# Tuning a minibinder against a LuxR-type protein

The target is an HTH luxR-type domain-containing protein from Yersiniaceae, possibly just one domain of it: MSIIYIERSPLCQLGMKALLAQDILCLSHPSIDFLQNGKTHFNLIIMNFPEKIYLFEEYILFLKHIRALNPKIKTLFFIDKISPLVLSLIARAHPDAILDKKEKTDVVFEMCLALLQQEAPVANGHTWSTKKPPMITPGEVIVLCEIARNESINSIAQRLHLHPKTIYSHLNNASKKFGICNRVELLKMIAML

The starting design is a 63-residue minibinder: MRKSLEEVSREEIRKIAEEVYRILKSGKGIMFDMIDKLAEKYGVDFDAVEEIGREVYRRMRRR

Co-folded model of the target and the binder:
Amino acid sequence: MSIIYIERSPLCQLGMKALLAQDILCLSHPSIDFLQNGKTHFNLIIMNFPEKIYLFEEYILFLKHIRALNPKIKTLFFIDKISPLVLSLIARAHPDAILDKKEKTDVVFEMCLALLQQEAPVANGHTWSTKKPPMITPGEVIVLCEIARNESINSIAQRLHLHPKTIYSHLNNASKKFGICNRVELLKMIAML
Amino acid sequence: MRKSLEEVSREEIRKIAEEVYRILKSGKGIMFDMIDKLAEKYGVDFDAVEEIGREVYRRMRRR
């Protein structure tokens, strides 16, 4: 019965080891090379959200590989910055549960036990919002990730073979979906990740 | 409203780092609510405490 924890914070790595008192493999970032070394069956993967939204595609790729090795593996996102954007991005990974790192320790423990026992955990623990997160389109994901890489609108438009108006349309649509009043607030949200 | 790491003063960083160092040195282990309690005490984001703690942990391992 093995747990893999994708987390860059040593404090959180130590906290999870103390909480679960089981064999936990901690990685600072997803590494497909680790999977190719023939290490072991994992029943639960716990993941933080990466520091930049454009890194999340590596997380999705990692999940694809580990699910191919164990299709029954349970997936928990354990994150500290919960926002509609982050939840919309995480939904693309189809997790079994999402928890806030600020949650009570006994709630975290009970969720991990339920997932390890292959039970369907509490539905209200699957998302933290009272609302379902907005569905973000592939075009919106691509544009937001390019903006997070500090690319100019014109550079994005050229690389994607799109008009700048199309780039602005994606940004405006994303802003509406996340209840953000202006583009400056959206850019701050992206940059703070 | 909690401050991000960029908004935290050097004096606050030093104090947080000292508290994290004491907890790690004590051998008692880190609990998640301890991280949140430090964040609340200093009015900083949870991830600011994590980032400060990462540096403390790194320095402790070099010894």
């Amino acid at each position: 019965m093995s747990i893999i924890y994708i987390e860059r914070s040593p404090l959180c790595q130590l906290g999870m080891k103390a909480l679960l008192a089981q064999d936990i493999l901690c990685l600072s970032h997803p590494s497909i090379d680790f999977l190719q070394n023939g290490k072991t069956h994992f029943n639960l993967i716990i993941m933080n959200f990466p520091e930049k939204i454009y890194l999340f595609e590596e997380y999705i790729l990692f999940l694809k590989h580990i699910r191919a090795l164990n299709p029954k593996i349970k997936t928990l996102f354990f994150i500290d910055k919960i926002s509609p954007l982050v939840l919309s991005l995480i939904a693309r990974a189809h997790p079994d549960a999402i928890l806030d790192k600020k949650e009570k320790t006994d709630v975290v423990f009970e969720m991990c036990l339920a997932l390890l026992q292959q039970e369907a955990p509490v539905a209200n623990g699957h998302t933290w919002s009272t609302k379902k997160p907005p569905m973000i389109t592939p075009g919106e994901v691509i544009v937001l990730c390019e903006i997070a890489r500090n690319e100019s609108i014109n550079s994005i438009a050229q690389r994607l073979h799109l008009h700048p108006k199309t780039i602005y349309s994606h940004l405006n649509n994303a802003s509406k979906k996340f209840g953000i009043c202006n583009r400056v607030e959206l850019l701050k949200m992206i940059a703070m990740l | 409203m909690r401050k991000s790491l960029e908004e935290v003063s050097r004096e606050e960083i030093r104090k947080i780092a000292e508290e994290v160092y004491r907890i790690l040195k004590s051998g008692k282990g880190i609990m998640f609510d301890m991280i949140d309690k430090l964040a609340e005490k200093y009015g900083v984001d949870f991830d600011a405490v994590e980032e400060i703690g990462r540096e403390v942990y790194r320095r402790m391992r070099r010894r």

The site centres on a target helix bearing Pro10, Leu11, Cys12, Leu14 and Gly15, beside charged loops containing Asp80, Lys101 and Lys102. Every structure and outcome here is computed, and nothing has been measured. Each variant carries one replacement in the binder and is compared with the parent, the best design so far.

## E50D

Glu50, in the binder's third helix, rests on the target's Ser9 and Cys12, hydrogen-bonds to Ser9 and forms a salt bridge with Lys101. Which binds more tightly, E50D or the parent?

Prediction: The parent. The variant has no reliable pose, perhaps because the shorter aspartate cannot reach Lys101.

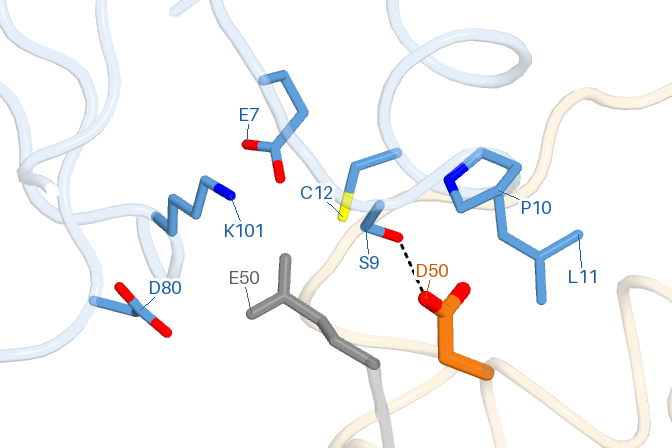
E50D near the target's Ser9, Cys12 and Lys101, with the old side chain gray, the new one orange and target residues blue. Throughout, dashed lines are the polar contacts of just the one model drawn; the discussion ignores those that don't recur across predictions.

## R54Q

One turn along, the binder's Arg54 lies against the target's Pro10, close to the like-charged Arg8. Is R54Q the better binder?

Prediction: No, worse. Despite losing that repulsion, it finds no convincing pose. A shorter polar side chain may cover Pro10 poorly.

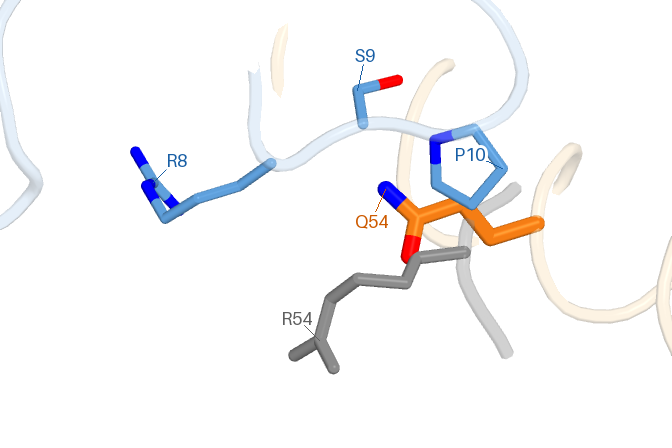
R54Q near the target's Arg8 and Pro10.

## F32Y

Phe32, in the binder's second helix, contacts the target's Cys12, Gly15, Met16 and Phe78. Can I order F32Y without worrying about losing binding?

Prediction: Yes, binding should hold steady. The pose shifts, placing Tyr32 against Cys12, Asp80, Lys101 and Lys102, with a hydrogen bond to Asp80. The binder's Met31 gains Gly15 and Met16, while its Val20 and Leu24 leave Leu11. Gains and losses may cancel, and the parent stays.

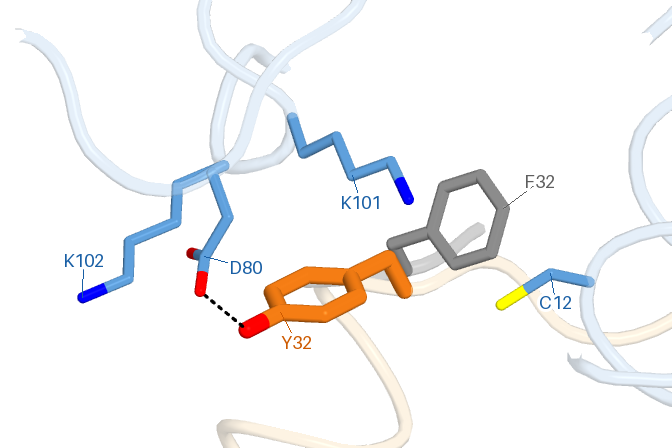
F32Y near the target's Cys12, Asp80, Lys101 and Lys102, with the old binder laid onto the new pose.

## I35M

Ile35, also in the second helix, sits against the target's Leu11. Does I35M or the parent bind more tightly?

Prediction: The parent, by a wide margin. No dependable pose emerges. Flexible methionine may brace Leu11 less well than branched isoleucine.

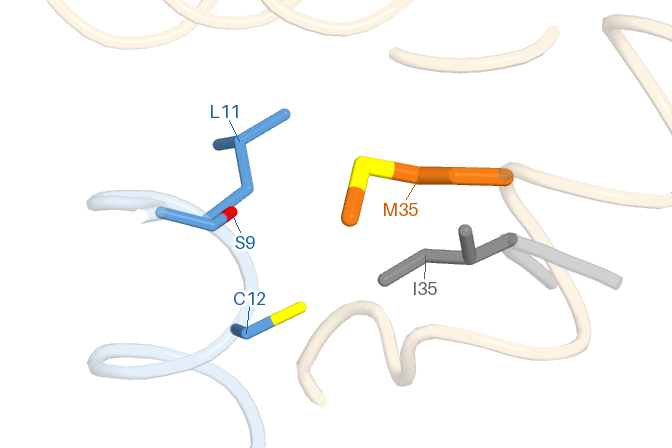
I35M near the target's Leu11.

## D33N

Asp33, in the binder's second helix, only grazes the target's Thr105. Does D33N make a better binder?

Prediction: Yes, better, and it becomes the parent. Asn33 meets Lys102 and hydrogen-bonds to the backbone of Glu103, probably because its amide can donate a hydrogen bond where aspartate cannot. The pose also shifts: the binder's Met31 settles onto Gly15, Met16 and Leu19, while its Val20 and Leu24 release Leu11.

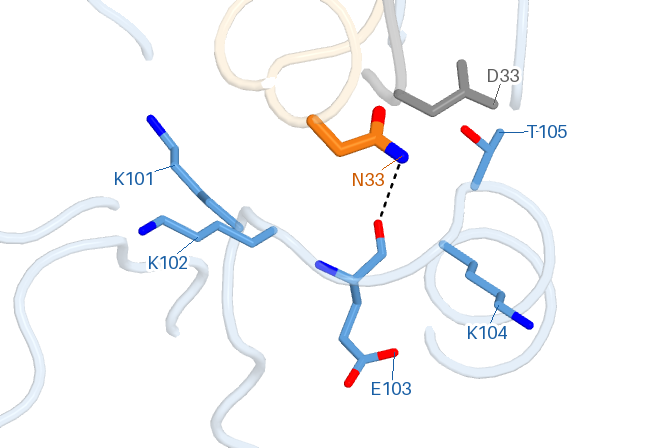
D33N near the target's Lys102, Glu103 and Thr105.

## F32Y on the D33N parent

The binder's Phe32 now touches the target's Cys12, Asp80 and Lys101. Can I order F32Y here without risking binding?

Prediction: Yes, binding should improve, so Tyr32 is carried forward. It keeps those contacts, adds Lys102 and hydrogen-bonds to Asp80, though that bond does not persist in later models. The ring already faces these polar loops, which may be why the hydroxyl now helps.

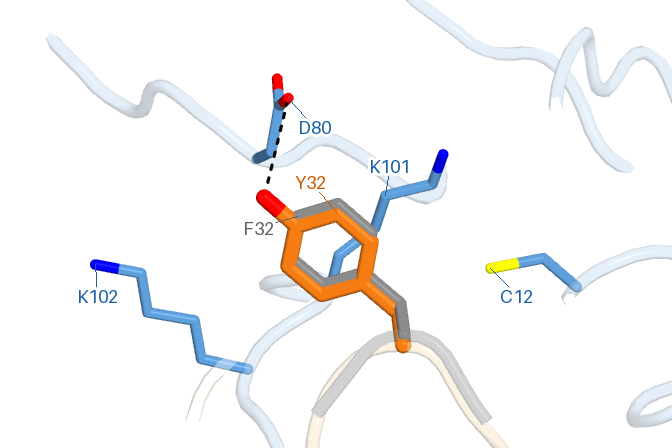
F32Y near the target's Cys12, Asp80, Lys101 and Lys102.

## R54M

The binder's Arg54 still leans on the target's Pro10. Between R54M and the parent, which binds more tightly?

Prediction: R54M, which becomes the parent. Met54 covers Pro10, Leu11 and Leu14. A long nonpolar side chain seems to suit this greasy patch better than charged arginine or polar glutamine.

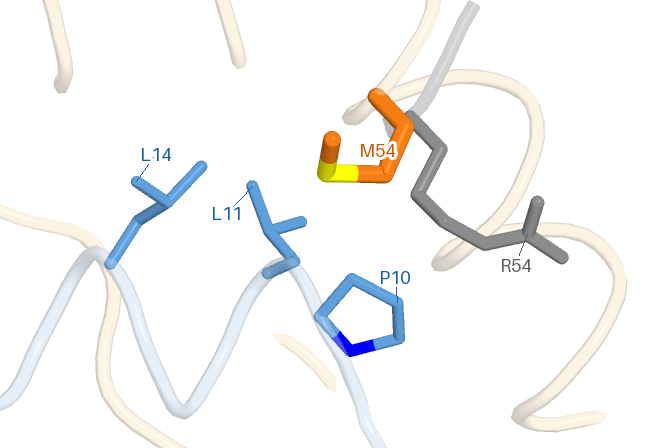
R54M near the target's Pro10, Leu11 and Leu14.

## G29A

Gly29, in the loop before the binder's second helix, just brushes the target's Gly15 and Ala18. Is G29A the better binder?

Prediction: Yes, better, and it is kept. Ala29 nestles against Gly15, Ala18 and Leu19, its methyl group apparently filling a small gap.

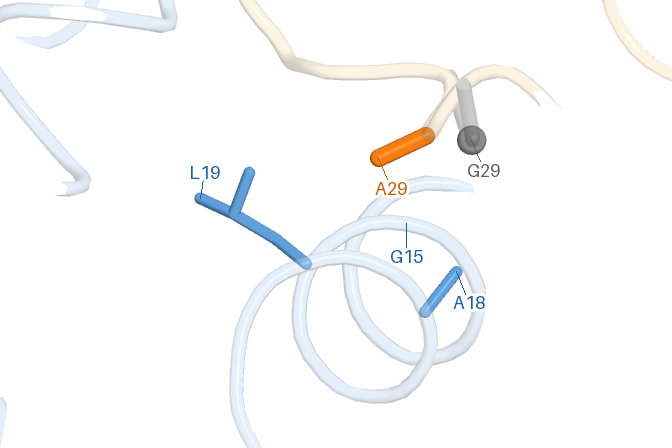
G29A near the target's Gly15, Ala18 and Leu19.

## F46T

Phe46, in the binder's third helix, now makes only glancing contact with the target's Ser9 and Cys12. Can I order F46T without losing binding?

Prediction: Yes, binding should be about the same. Thr46 has no consistent target contact, and small gains and losses appear elsewhere. The ring seems dispensable in this pose, but the parent stays.

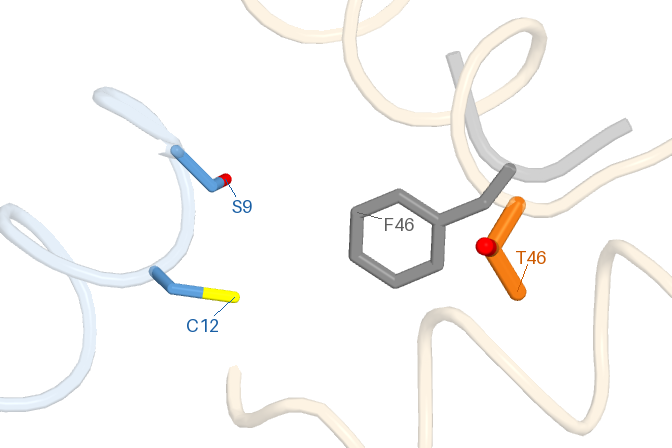
F46T near the target's Ser9 and Cys12.

## Y32K

The binder's Tyr32 lies among the target's Cys12, Asp80, Lys101 and Lys102. Which holds the target more tightly, Y32K or the parent?

Prediction: The parent, by far. Lys32 forms a salt bridge with Asp80 but loses Cys12 and Lys102. The binder's Met31 also leaves Met16 and Leu19, and Asn33 loses its bond to Glu103. The ring probably supports its neighbours in a way a charge pair cannot.

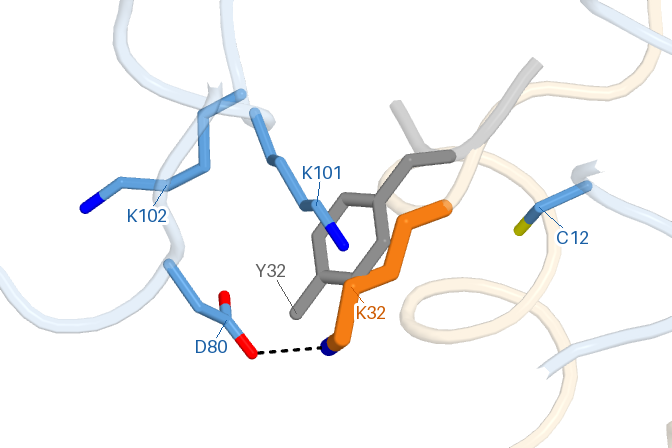
Y32K near the target's Cys12, Asp80, Lys101 and Lys102.

## I30V

Ile30, in the binder's loop, touches the target's Leu11. Does I30V bind better?

Prediction: No, comparably, so the parent stays. Val30 still reaches Leu11, suggesting that the extra carbon matters little.

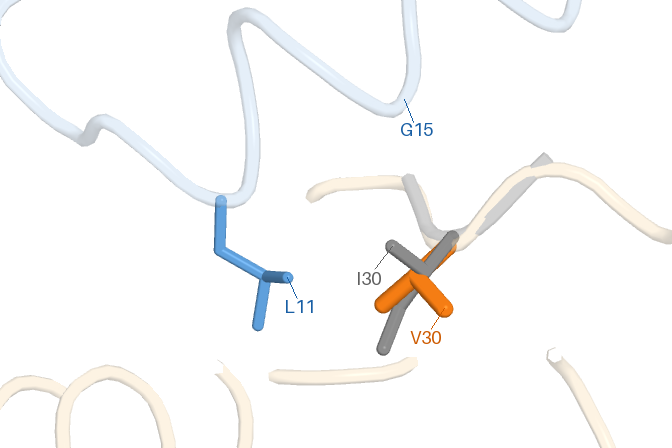
I30V near the target's Leu11 and Gly15.

## Y32E

The binder's Tyr32 has the target's Lys101 and Lys102 as neighbours, along with Cys12 and Asp80. Can I order Y32E without worrying about binding?

Prediction: No, binding likely drops sharply. Glu32 pairs with Lys101 but sits near the like-charged Glu7 and Asp80. It loses Cys12 and Lys102, and the binder's Asn33 again lets go of Glu103. Neither charge appears to substitute for the ring.

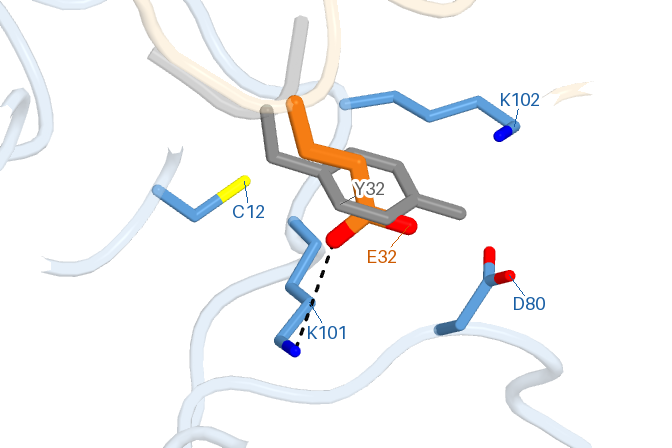
Y32E near the target's Cys12, Asp80, Lys101 and Lys102.

## A29W

The binder's Ala29 contacts the target's Gly15, Ala18 and Leu19. Does A29W or the parent bind more tightly?

Prediction: The parent, by a large margin. Of those three contacts, Trp29 keeps only Ala18. It is probably too bulky for a space that suits a methyl group.

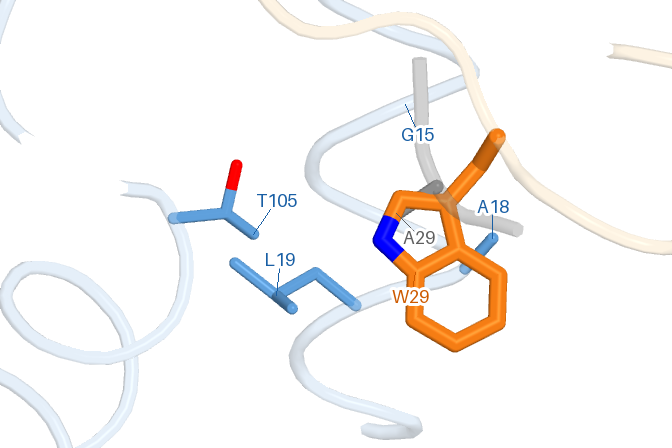
A29W near the target's Gly15, Ala18 and Leu19.

## E50D on the current parent

The binder's Glu50 now rests on the target's Ser9 and Leu11, hydrogen-bonding to Ser9 and the Leu11 backbone. Is E50D the better binder here?

Prediction: No, comparable, and the parent stays. Asp50 loses the packing against Leu11 but keeps both hydrogen bonds. Length may matter less than in the starting design because this position no longer reaches for Lys101.

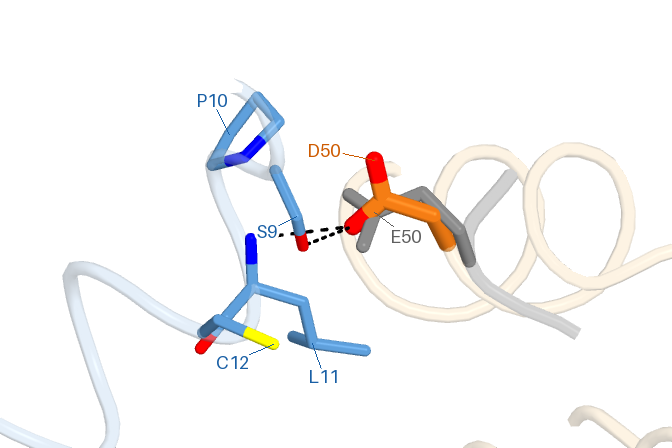
E50D near the target's Ser9 and Leu11.

## E50Q

The binder's Glu50 makes those hydrogen bonds to the target's Ser9 and Leu11 with a charged side chain. Can I order E50Q without losing binding?

Prediction: Yes, binding should hold steady, and the parent is unchanged. Gln50 loses the Ser9 hydrogen bond but keeps the one to the Leu11 backbone, and touches Ser9, Pro10 and Leu11. The charge seems optional in this pose.

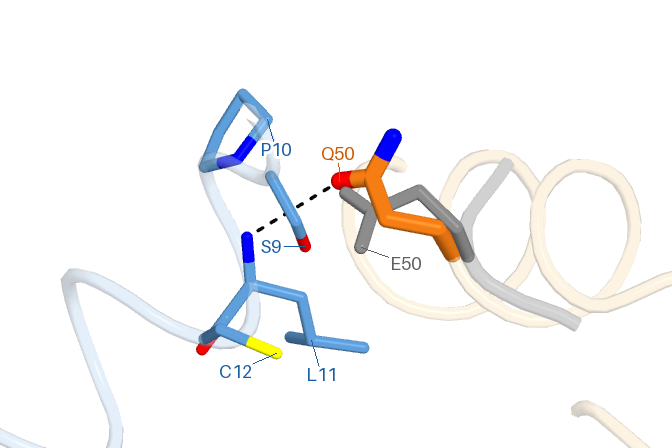
E50Q near the target's Ser9, Pro10 and Leu11.

## The final design

The best design is G29A/F32Y/D33N/R54M, predicted to bind far better than the start, with a confidently modelled interface: MRKSLEEVSREEIRKIAEEVYRILKSGKAIMYNMIDKLAEKYGVDFDAVEEIGMEVYRRMRRR

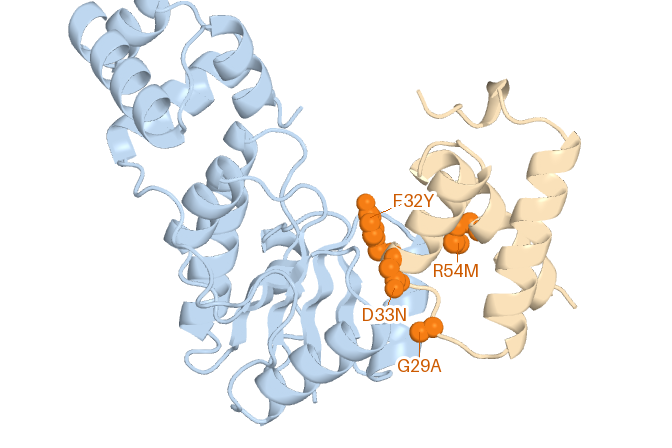
The final complex, with the target pale blue, the binder pale orange and the side chains that differ from the start as orange spheres.

## What this target wants

The predictions favor nonpolar cover along the target's helix. The binder's Met54 spans Pro10, Leu11 and Leu14, supported by Ile35 and isoleucine or valine at 30 on Leu11, and by Tyr57 on Leu14. Alanine at 29 fits against Gly15, Ala18 and Leu19, with Met31 alongside.

At the target's charged loops, they favor an aromatic ring at binder position 32, preferably tyrosine, together with asparagine at 33 to bond to the Glu103 backbone. Position 50 bonds to the Leu11 backbone and, in the final pose, accepts glutamate, aspartate or glutamine. Position 46 can lose its ring.

The replacements predicted to hurt most are lysine or glutamate at 32, tryptophan at 29 and methionine at 35. Glutamine at 54 is also disfavored, although it and Met35 were tried only on the starting design.